Mutating a nanobody against Cas2

The target is the CRISPR-associated endoribonuclease Cas2 from Actinomycetota.

Target sequence: MRTRYLLCYDVRDASRLRRTAKVAETWGYRLQYSIFICDLSAMERAWLERSLREVLDLGADYAVLVDLGPPGRSSAGRITWVSGSARLPAPGEATVV

Starting nanobody, numbered sequentially: QVQLQQSGGGLVQAGGSLRLSCAASGRTSSIKAAGWFRQAPGKEREFVGGIYRSTGLTTYADSVRGRFTISRDDAKATVYLQMNSLKPEDTAVYYCATYTAVYDGGRRVFEEIWGQGTQVTVSS

Modelled complex:
Amino acid sequence: MRTRYLLCYDVRDASRLRRTAKVAETWGYRLQYSIFICDLSAMERAWLERSLREVLDLGADYAVLVDLGPPGRSSAGRITWVSGSARLPAPGEATVV
Amino acid sequence: QVQLQQSGGGLVQAGGSLRLSCAASGRTSSIKAAGWFRQAPGKEREFVGGIYRSTGLTTYADSVRGRFTISRDDAKATVYLQMNSLKPEDTAVYYCATYTAVYDGGRRVFEEIWGQGTQVTVSS
Repeated sequence: MRTRYLLCYDVRDASRLRRTAKVAETWGYRLQYSIFICDLSAMERAWLERSLREVLDLGADYAVLVDLGPPGRSSAGRITWVSGSARLPAPGEATVV
Repeated sequence: QVQLQQSGGGLVQAGGSLRLSCAASGRTSSIKAAGWFRQAPGKEREFVGGIYRSTGLTTYADSVRGRFTISRDDAKATVYLQMNSLKPEDTAVYYCATYTAVYDGGRRVFEEIWGQGTQVTVSS
């Protein structure tokens, strides 16, 4: 079973930002430069969280996972586009750059 | 269309070492990450460690950090788990899993593929 998360991070160092993005790209679909949709099982979430701790400066950077519930219509309804819009991935869809 | 074959494992005394292997076949170029997981009797499967293909970054659960090391051989499409300083609480069935990107109807999706599991038993 997977849960959809919004991953958002704020990383000011260019090197750490690139490494953080590479981790995020493995698990998620990019919405913005530092914002991803990730569909994760509990074990995959644990792996992602630990990976982020390895690449972030825990004293200077921050990252959050926001629980959007099951992938699909329910999670899409929790996102309101104030300006513009992007296609949200189907359950299990991911983008890798 | 990735298949995984695990090998290694067995019985070892506490303080000993083992090396597990996870050999991939099929469309191995689509693999983005490979992970090791374990399940002790009566417990839920848990993350042990993993490796990202593009960066080589390895990540470990706190319980195994400093004792277990993940490595890979890209020519053999194989990921290894070197387990040192083994403890009785490391006794479990160990699984490898790969995460791939596949196309389904013109869409790109993750696919999770699991190995068959291998028993590791650490005696005191």

Every structure and binding outcome here is predicted by computer, not measured.

Problem: The binder's CDR3 Tyr99 packs against target Trp27, Glu44 and Trp47, while its Arg107 pairs with target Glu93 near the like-charged Arg87. Are p.Tyr99His and p.Arg107Met together good or bad for predicted binding?

Solution: Good, and this mutant becomes the working design. His99 hydrogen-bonds to the target's Thr26 backbone and keeps touching Trp27; Met107 lies against target Arg87, Leu88 and Pro89. The new hydrogen bond may help, but neither mutation can be credited alone.

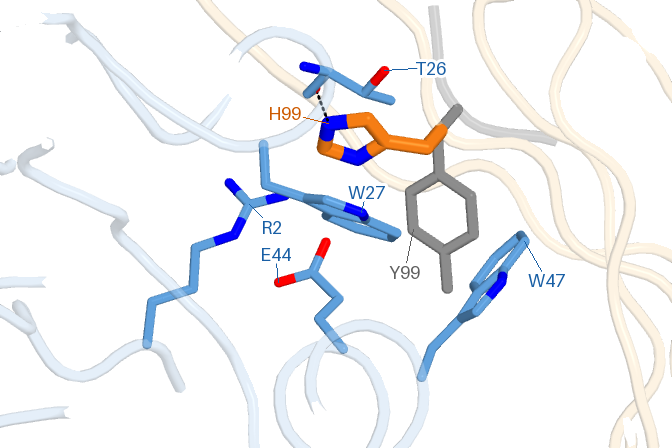
Close-up of p.Tyr99His (old side chain gray, new orange) with target Thr26, Trp27 and Glu44 (blue). These views use one predicted model apiece and draw its polar contacts as dashes; the discussion ignores those that don't recur across predictions.

Problem: CDR1 Gly35 grazes target Trp47, and CDR2 Thr59 rests on target Arg50, Ser51 and Glu54. Do p.Gly35Asp and p.Thr59Val strengthen modelled binding?

Solution: No, it gets far weaker, and no reliable pose emerges. Valine is about threonine's size, so the likelier problem is aspartate crowding the space beside the tryptophan.

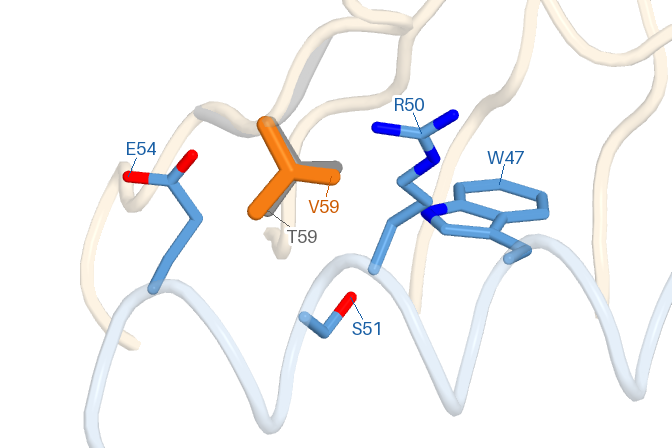
p.Thr59Val, overlaid on the earlier pose, with target Arg50, Ser51 and Glu54.

Problem: CDR3 Phe110 covers target Thr26 through Tyr29. Is the p.Phe110Leu mutant expected to hold on more tightly?

Solution: Seemingly not; its predicted grip loosens greatly. Leu110 only brushes target Trp27 and Ala94, and binder Met107 loses its packing. Leucine probably cannot replace the broad, flat ring.

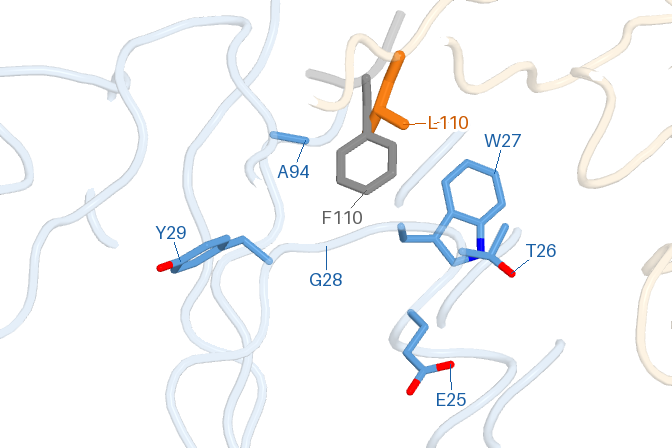
p.Phe110Leu with target Thr26, Trp27, Gly28 and Tyr29.

Problem: CDR2 Tyr52 packs on target Val23 and Thr26 and hydrogen-bonds to Trp27 and Ser51. CDR3 Arg108 bonds to the target backbone at Glu25, Gly28 and Tyr29. Do p.Tyr52Arg and p.Arg108Ser improve predicted binding?

Solution: No, they bring a large regression, with no dependable pose. Losing two hydrogen-bonding side chains at once may be too much, though their shares are unknown.

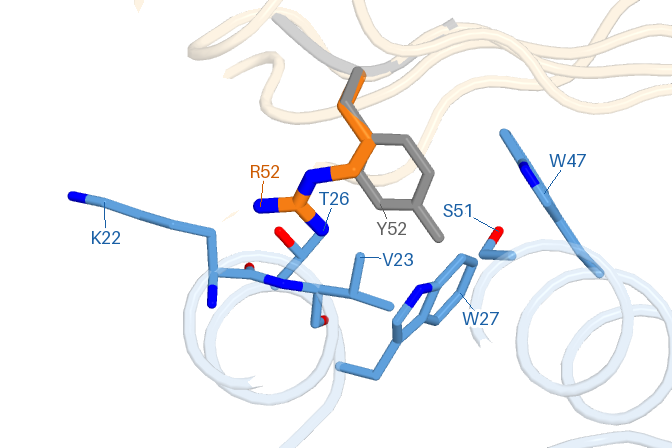
p.Tyr52Arg, overlaid on the earlier pose, with target Val23, Thr26, Trp27 and Ser51.

Problem: CDR3 Gly106 has no lasting target contact, while Arg108 makes those backbone bonds. Is there any predicted benefit from p.Gly106Leu and p.Arg108Tyr?

Solution: None; the pair is a liability. Leu106 skims target Arg87. Tyr108 stacks against target Tyr29 and keeps the backbone bond there, but loses those to Glu25 and Gly28, which plausibly need arginine's multiple donors.

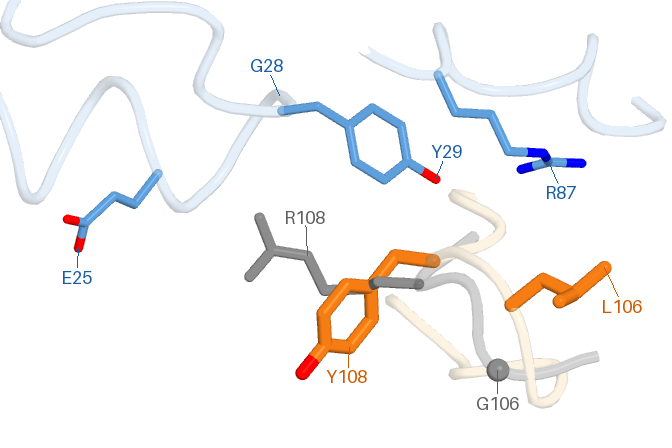
p.Arg108Tyr and p.Gly106Leu with target Glu25, Gly28, Tyr29 and Arg87.

Problem: Binder Met107 lies along target Arg87 to Pro89, and CDR3 Glu112 sits against the like-charged target Glu44. Would you keep or drop p.Met107Ile with p.Glu112His?

Solution: Drop it; predicted binding suffers. Ile107 trades target Leu88 for Ala94, and His112 hydrogen-bonds to target Glu44. These contacts look reasonable and leave the loss unexplained.

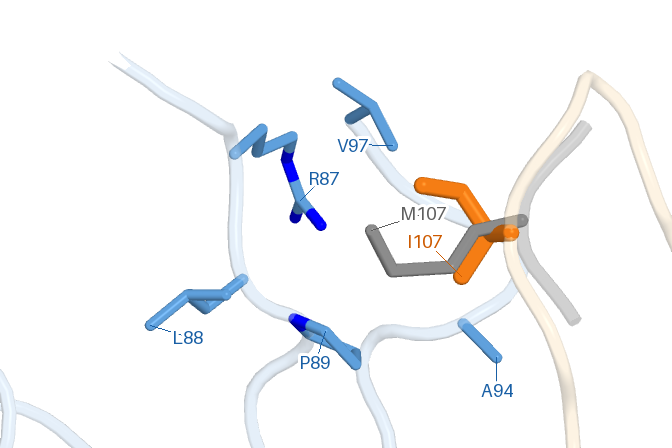
p.Met107Ile with target Arg87, Leu88, Pro89 and Ala94.

Problem: Binder Gly35 and CDR2 Gly50 both lightly touch target Trp47. Are p.Gly35Pro and p.Gly50Arg good or bad for modelled binding?

Solution: Very bad, with no trustworthy pose. The glycines probably leave room for the tryptophan, and proline may also distort the binder's strand.

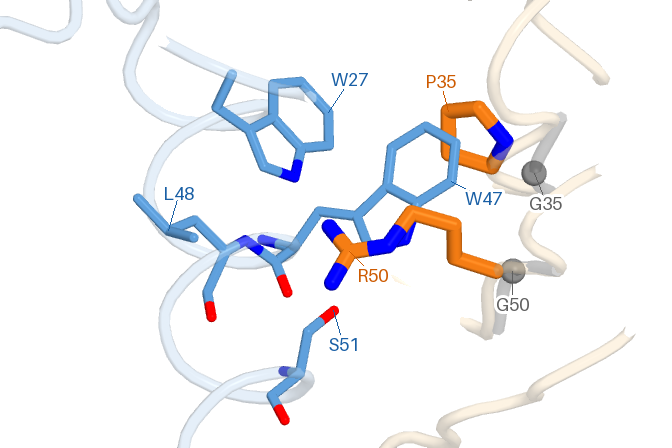
p.Gly50Arg and p.Gly35Pro, overlaid on the earlier pose, with target Trp27, Trp47 and Ser51.

Problem: Binder Gly50 borders target Trp47, and Met107 contacts target Arg87 to Pro89. Do p.Gly50Lys and p.Met107Leu strengthen predicted binding?

Solution: No, it falls sharply and the pose is uncertain. Leucine is a mild substitution, so suspicion falls on another long, charged side chain at position 50.

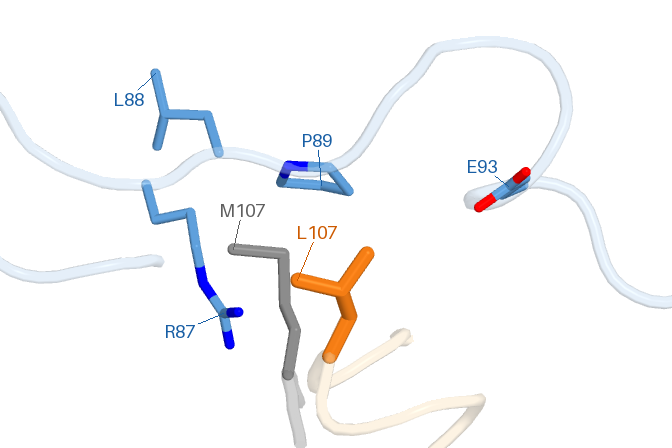
p.Met107Leu, overlaid on the earlier pose, with target Arg87, Leu88 and Pro89.

Problem: Binder Thr59 meets the target helix at Arg50, Ser51 and Glu54. Is the p.Thr59Trp mutant expected to hold on more tightly?

Solution: Seemingly not; its computed grip is far looser, with no convincing pose. Tryptophan is probably too bulky to sit this near the helix.

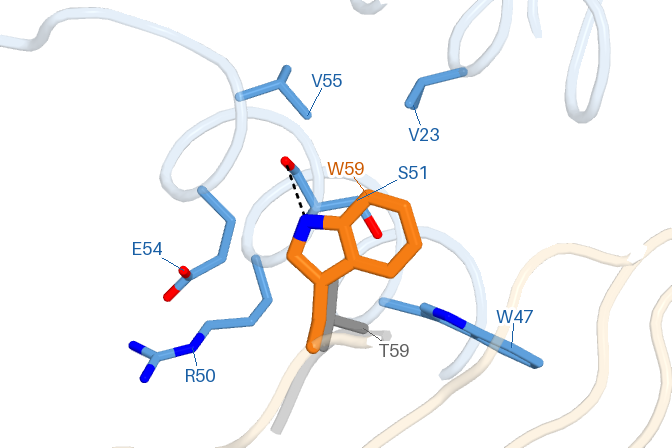
p.Thr59Trp with target Arg50, Ser51 and Glu54.

Problem: Binder Tyr52 reaches target Val23, Thr26, Trp27 and Ser51, and Thr59 adjoins target Arg50, Ser51 and Glu54. Do p.Tyr52Ala and p.Thr59Val improve modelled binding?

Solution: No, this is a regression. Val59 keeps threonine's contacts, whereas Ala52 makes no stable ones, and binder Arg108 and Phe110 lose some of theirs. The missing ring and hydroxyl of Tyr52 are the likely cause.

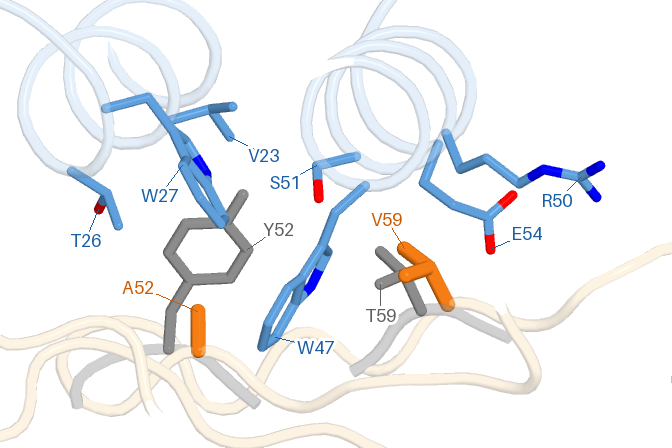
p.Thr59Val and p.Tyr52Ala with target Trp27, Arg50, Ser51 and Glu54.

Problem: CDR3 Asp104 has no consistent contact with the target. Is there any predicted benefit from p.Asp104Asn?

Solution: No benefit, no harm, and the working design stands. Asn104 just brushes target Glu93 and Ala94, suggesting that charge matters little here.

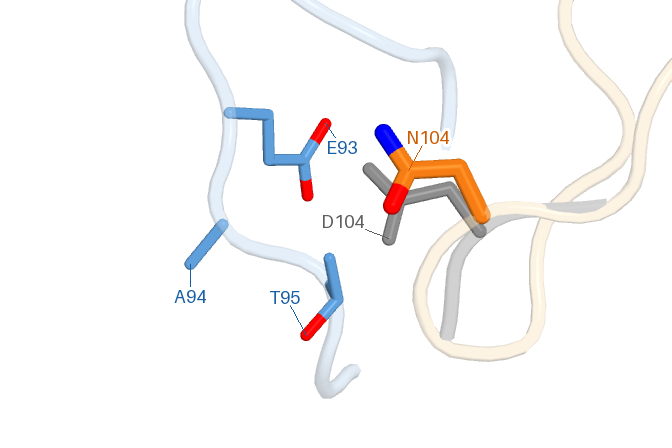
p.Asp104Asn with target Glu93, Ala94 and Thr95.

Problem: CDR2 Thr58 grazes target Glu54, and binder Glu112 lies against target Glu44. Would you keep or drop p.Thr58Ser with p.Glu112Arg?

Solution: Drop it; expected binding suffers. Ser58 loses touch with the target, while Arg112 forms a salt bridge with target Glu44 and packs on Val97. The contacts do not explain the decline, and a new salt bridge evidently guarantees nothing.

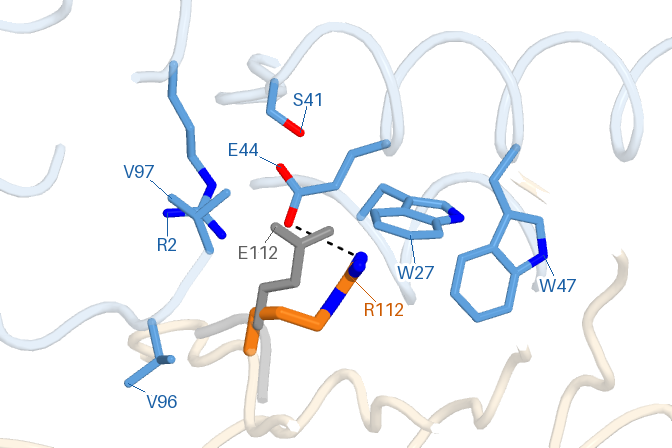
p.Glu112Arg with target Arg2, Glu44 and Val97.

Problem: Binder His99 packs on target Thr26 and Trp27 and bonds to the Thr26 backbone. Is p.His99Asp good or bad for predicted binding?

Solution: Very bad, and the binder docks differently. Asp99 now bonds to target Ser41 and touches Met43, near the like-charged Glu44. Aspartate cannot donate to a backbone carbonyl, and Glu44 probably repels it.

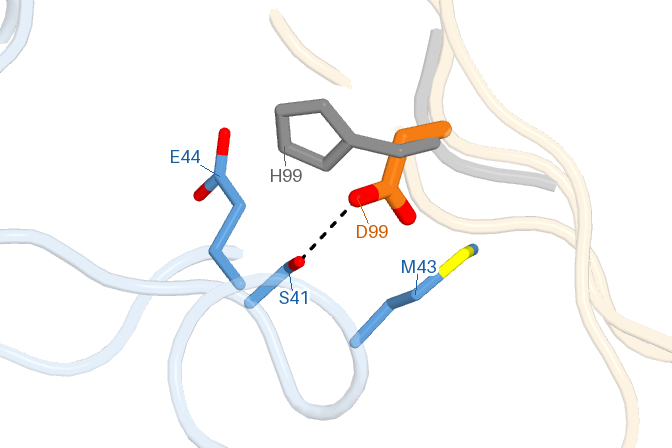
p.His99Asp with target Ser41, Met43 and Glu44, the old binder overlaid on the mutant's pose.

Problem: Binder His99 sits on target Thr26 and Trp27, and CDR3 Gly105 skims target Arg87. Do p.His99Arg and p.Gly105Ser strengthen modelled binding?

Solution: Yes, and this becomes the working design. Arg99 packs on target Trp27, bonds to the Thr26 and Trp27 backbone and forms a salt bridge with Glu44, despite nearby target Arg2. Ser105 merely brushes target Val97. Arginine's reach and charge are the likelier reason, though untested alone.

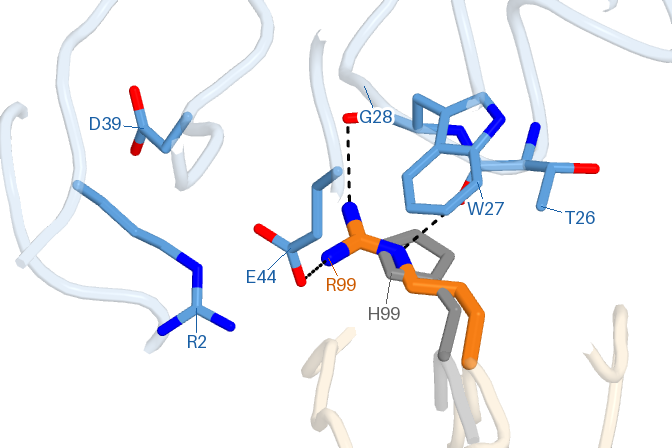
p.His99Arg with target Arg2, Thr26, Trp27 and Glu44.

Problem: Binder Gly106 has no regular target partner, and Phe110 spans target Thr26 through Tyr29. Is the mutant with p.Gly106Ser and p.Phe110Trp expected to hold on more tightly?

Solution: Seemingly not; its predicted grip loosens. Ser106 gains no contact, and Trp110 keeps target Thr26 and Tyr29 but loses Trp27 and Gly28. The larger ring may fit poorly, or the loop may need glycine's flexibility.

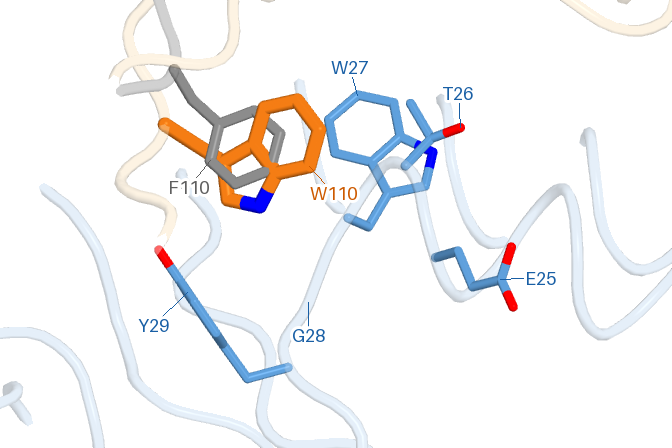
p.Phe110Trp with target Thr26, Trp27, Gly28 and Tyr29.

Problem: CDR1 Ala34 makes only glancing contact with target Trp47. Does p.Ala34Trp improve computed binding?

Solution: No; it is neither better nor worse, so the mutation is left out. Trp34 touches the target just as lightly, probably because this side chain points away from the interface.

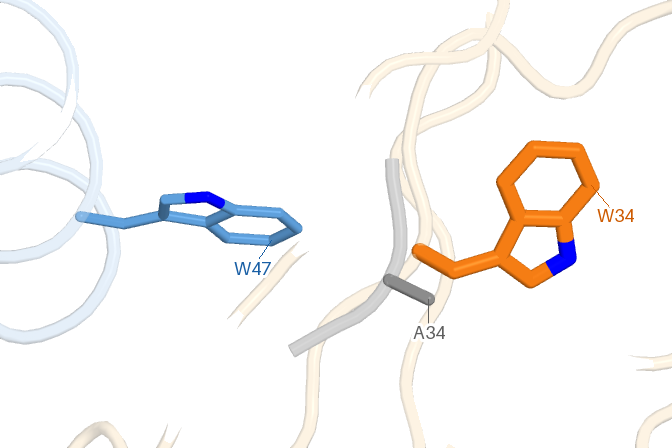
p.Ala34Trp with target Trp47.

Problem: In the working design, binder Met107 now only grazes target Thr95. Is there any predicted benefit from p.Met107Arg, which restores the starting residue?

Solution: Yes, a predicted benefit, giving a new working design. Arg107 has no steady target contact, but its neighbours shift. Binder Arg108 leaves target Glu25 and Tyr29 for backbone bonds with Ala94 and Thr95, while Phe110 leaves Tyr29 and bonds to the target's Gly92 backbone. The gain seems indirect, through CDR3 pairing with the target's tail.

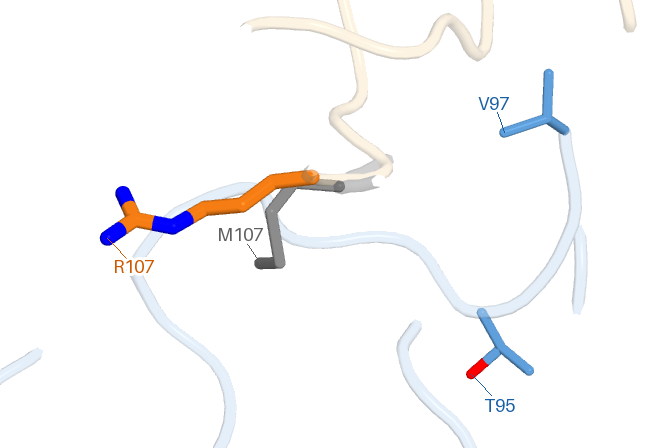
p.Met107Arg with target Thr95 and Val97.

Problem: CDR2 Ile51 lightly touches target Trp47, and CDR3 Tyr103 packs on target Val97. Would you keep or drop p.Ile51Leu with p.Tyr103Asp?

Solution: Drop it; predicted binding suffers badly. Leu51 touches as lightly as before, but Asp103 loses target Val97, and the binder's bonds to target Gly92 and Thr95 disappear. Tyrosine's ring may help hold the tail in place, although the mutations are not separated.

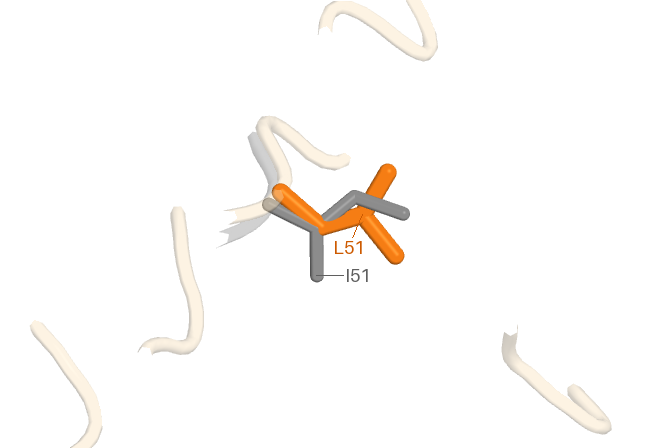
Close-up of p.Ile51Leu, with no target residue near enough to draw.

The best design differs from the start only by p.Tyr99Arg and p.Gly105Ser. Its predicted binding is far better, and its interface is modelled with confidence.

Final sequence: QVQLQQSGGGLVQAGGSLRLSCAASGRTSSIKAAGWFRQAPGKEREFVGGIYRSTGLTTYADSVRGRFTISRDDAKATVYLQMNSLKPEDTAVYYCATRTAVYDSGRRVFEEIWGQGTQVTVSS

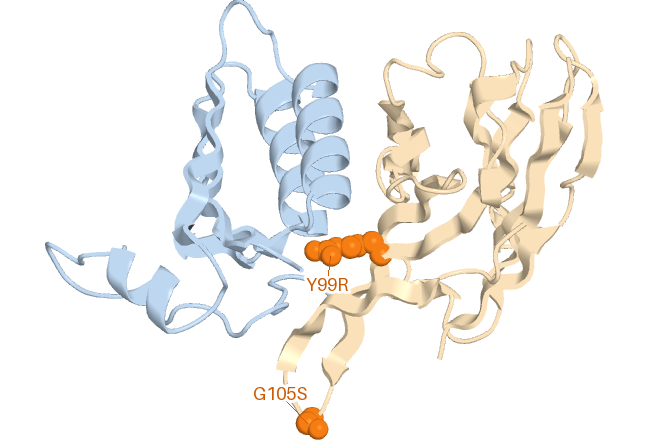
The final complex, with the target pale blue, the binder pale orange and side chains differing from the start as orange spheres.

Around target Thr26 and Trp27, the predictions favor binder Tyr52 for packing and hydrogen bonds, Phe110 for its flat ring, and Arg99 to reach both the backbone and target Glu44. Along the target's Met43 to Val55 helix, they favor room beside Trp47, apparently left by binder Gly35 and Gly50, and a compact residue at binder position 59. The modelled interface also retains binder Phe37 and Phe47 against target Trp47, and salt bridges from binder Asp62 and Arg65 to target Arg50 and Glu54, though none of these is tested by mutation.

At the target's Gly92 to Val97 tail, the predictions favor Tyr103 packing and backbone pairing through binder Arg108 and Phe110, seemingly helped by Arg107. They argue against an acid at binder position 99, bulk at 59 and leucine at 110. Less certainly, since the evidence comes from paired mutations, they discourage filling positions 35 and 50 or replacing Tyr52, Tyr103, Arg108 or Glu112.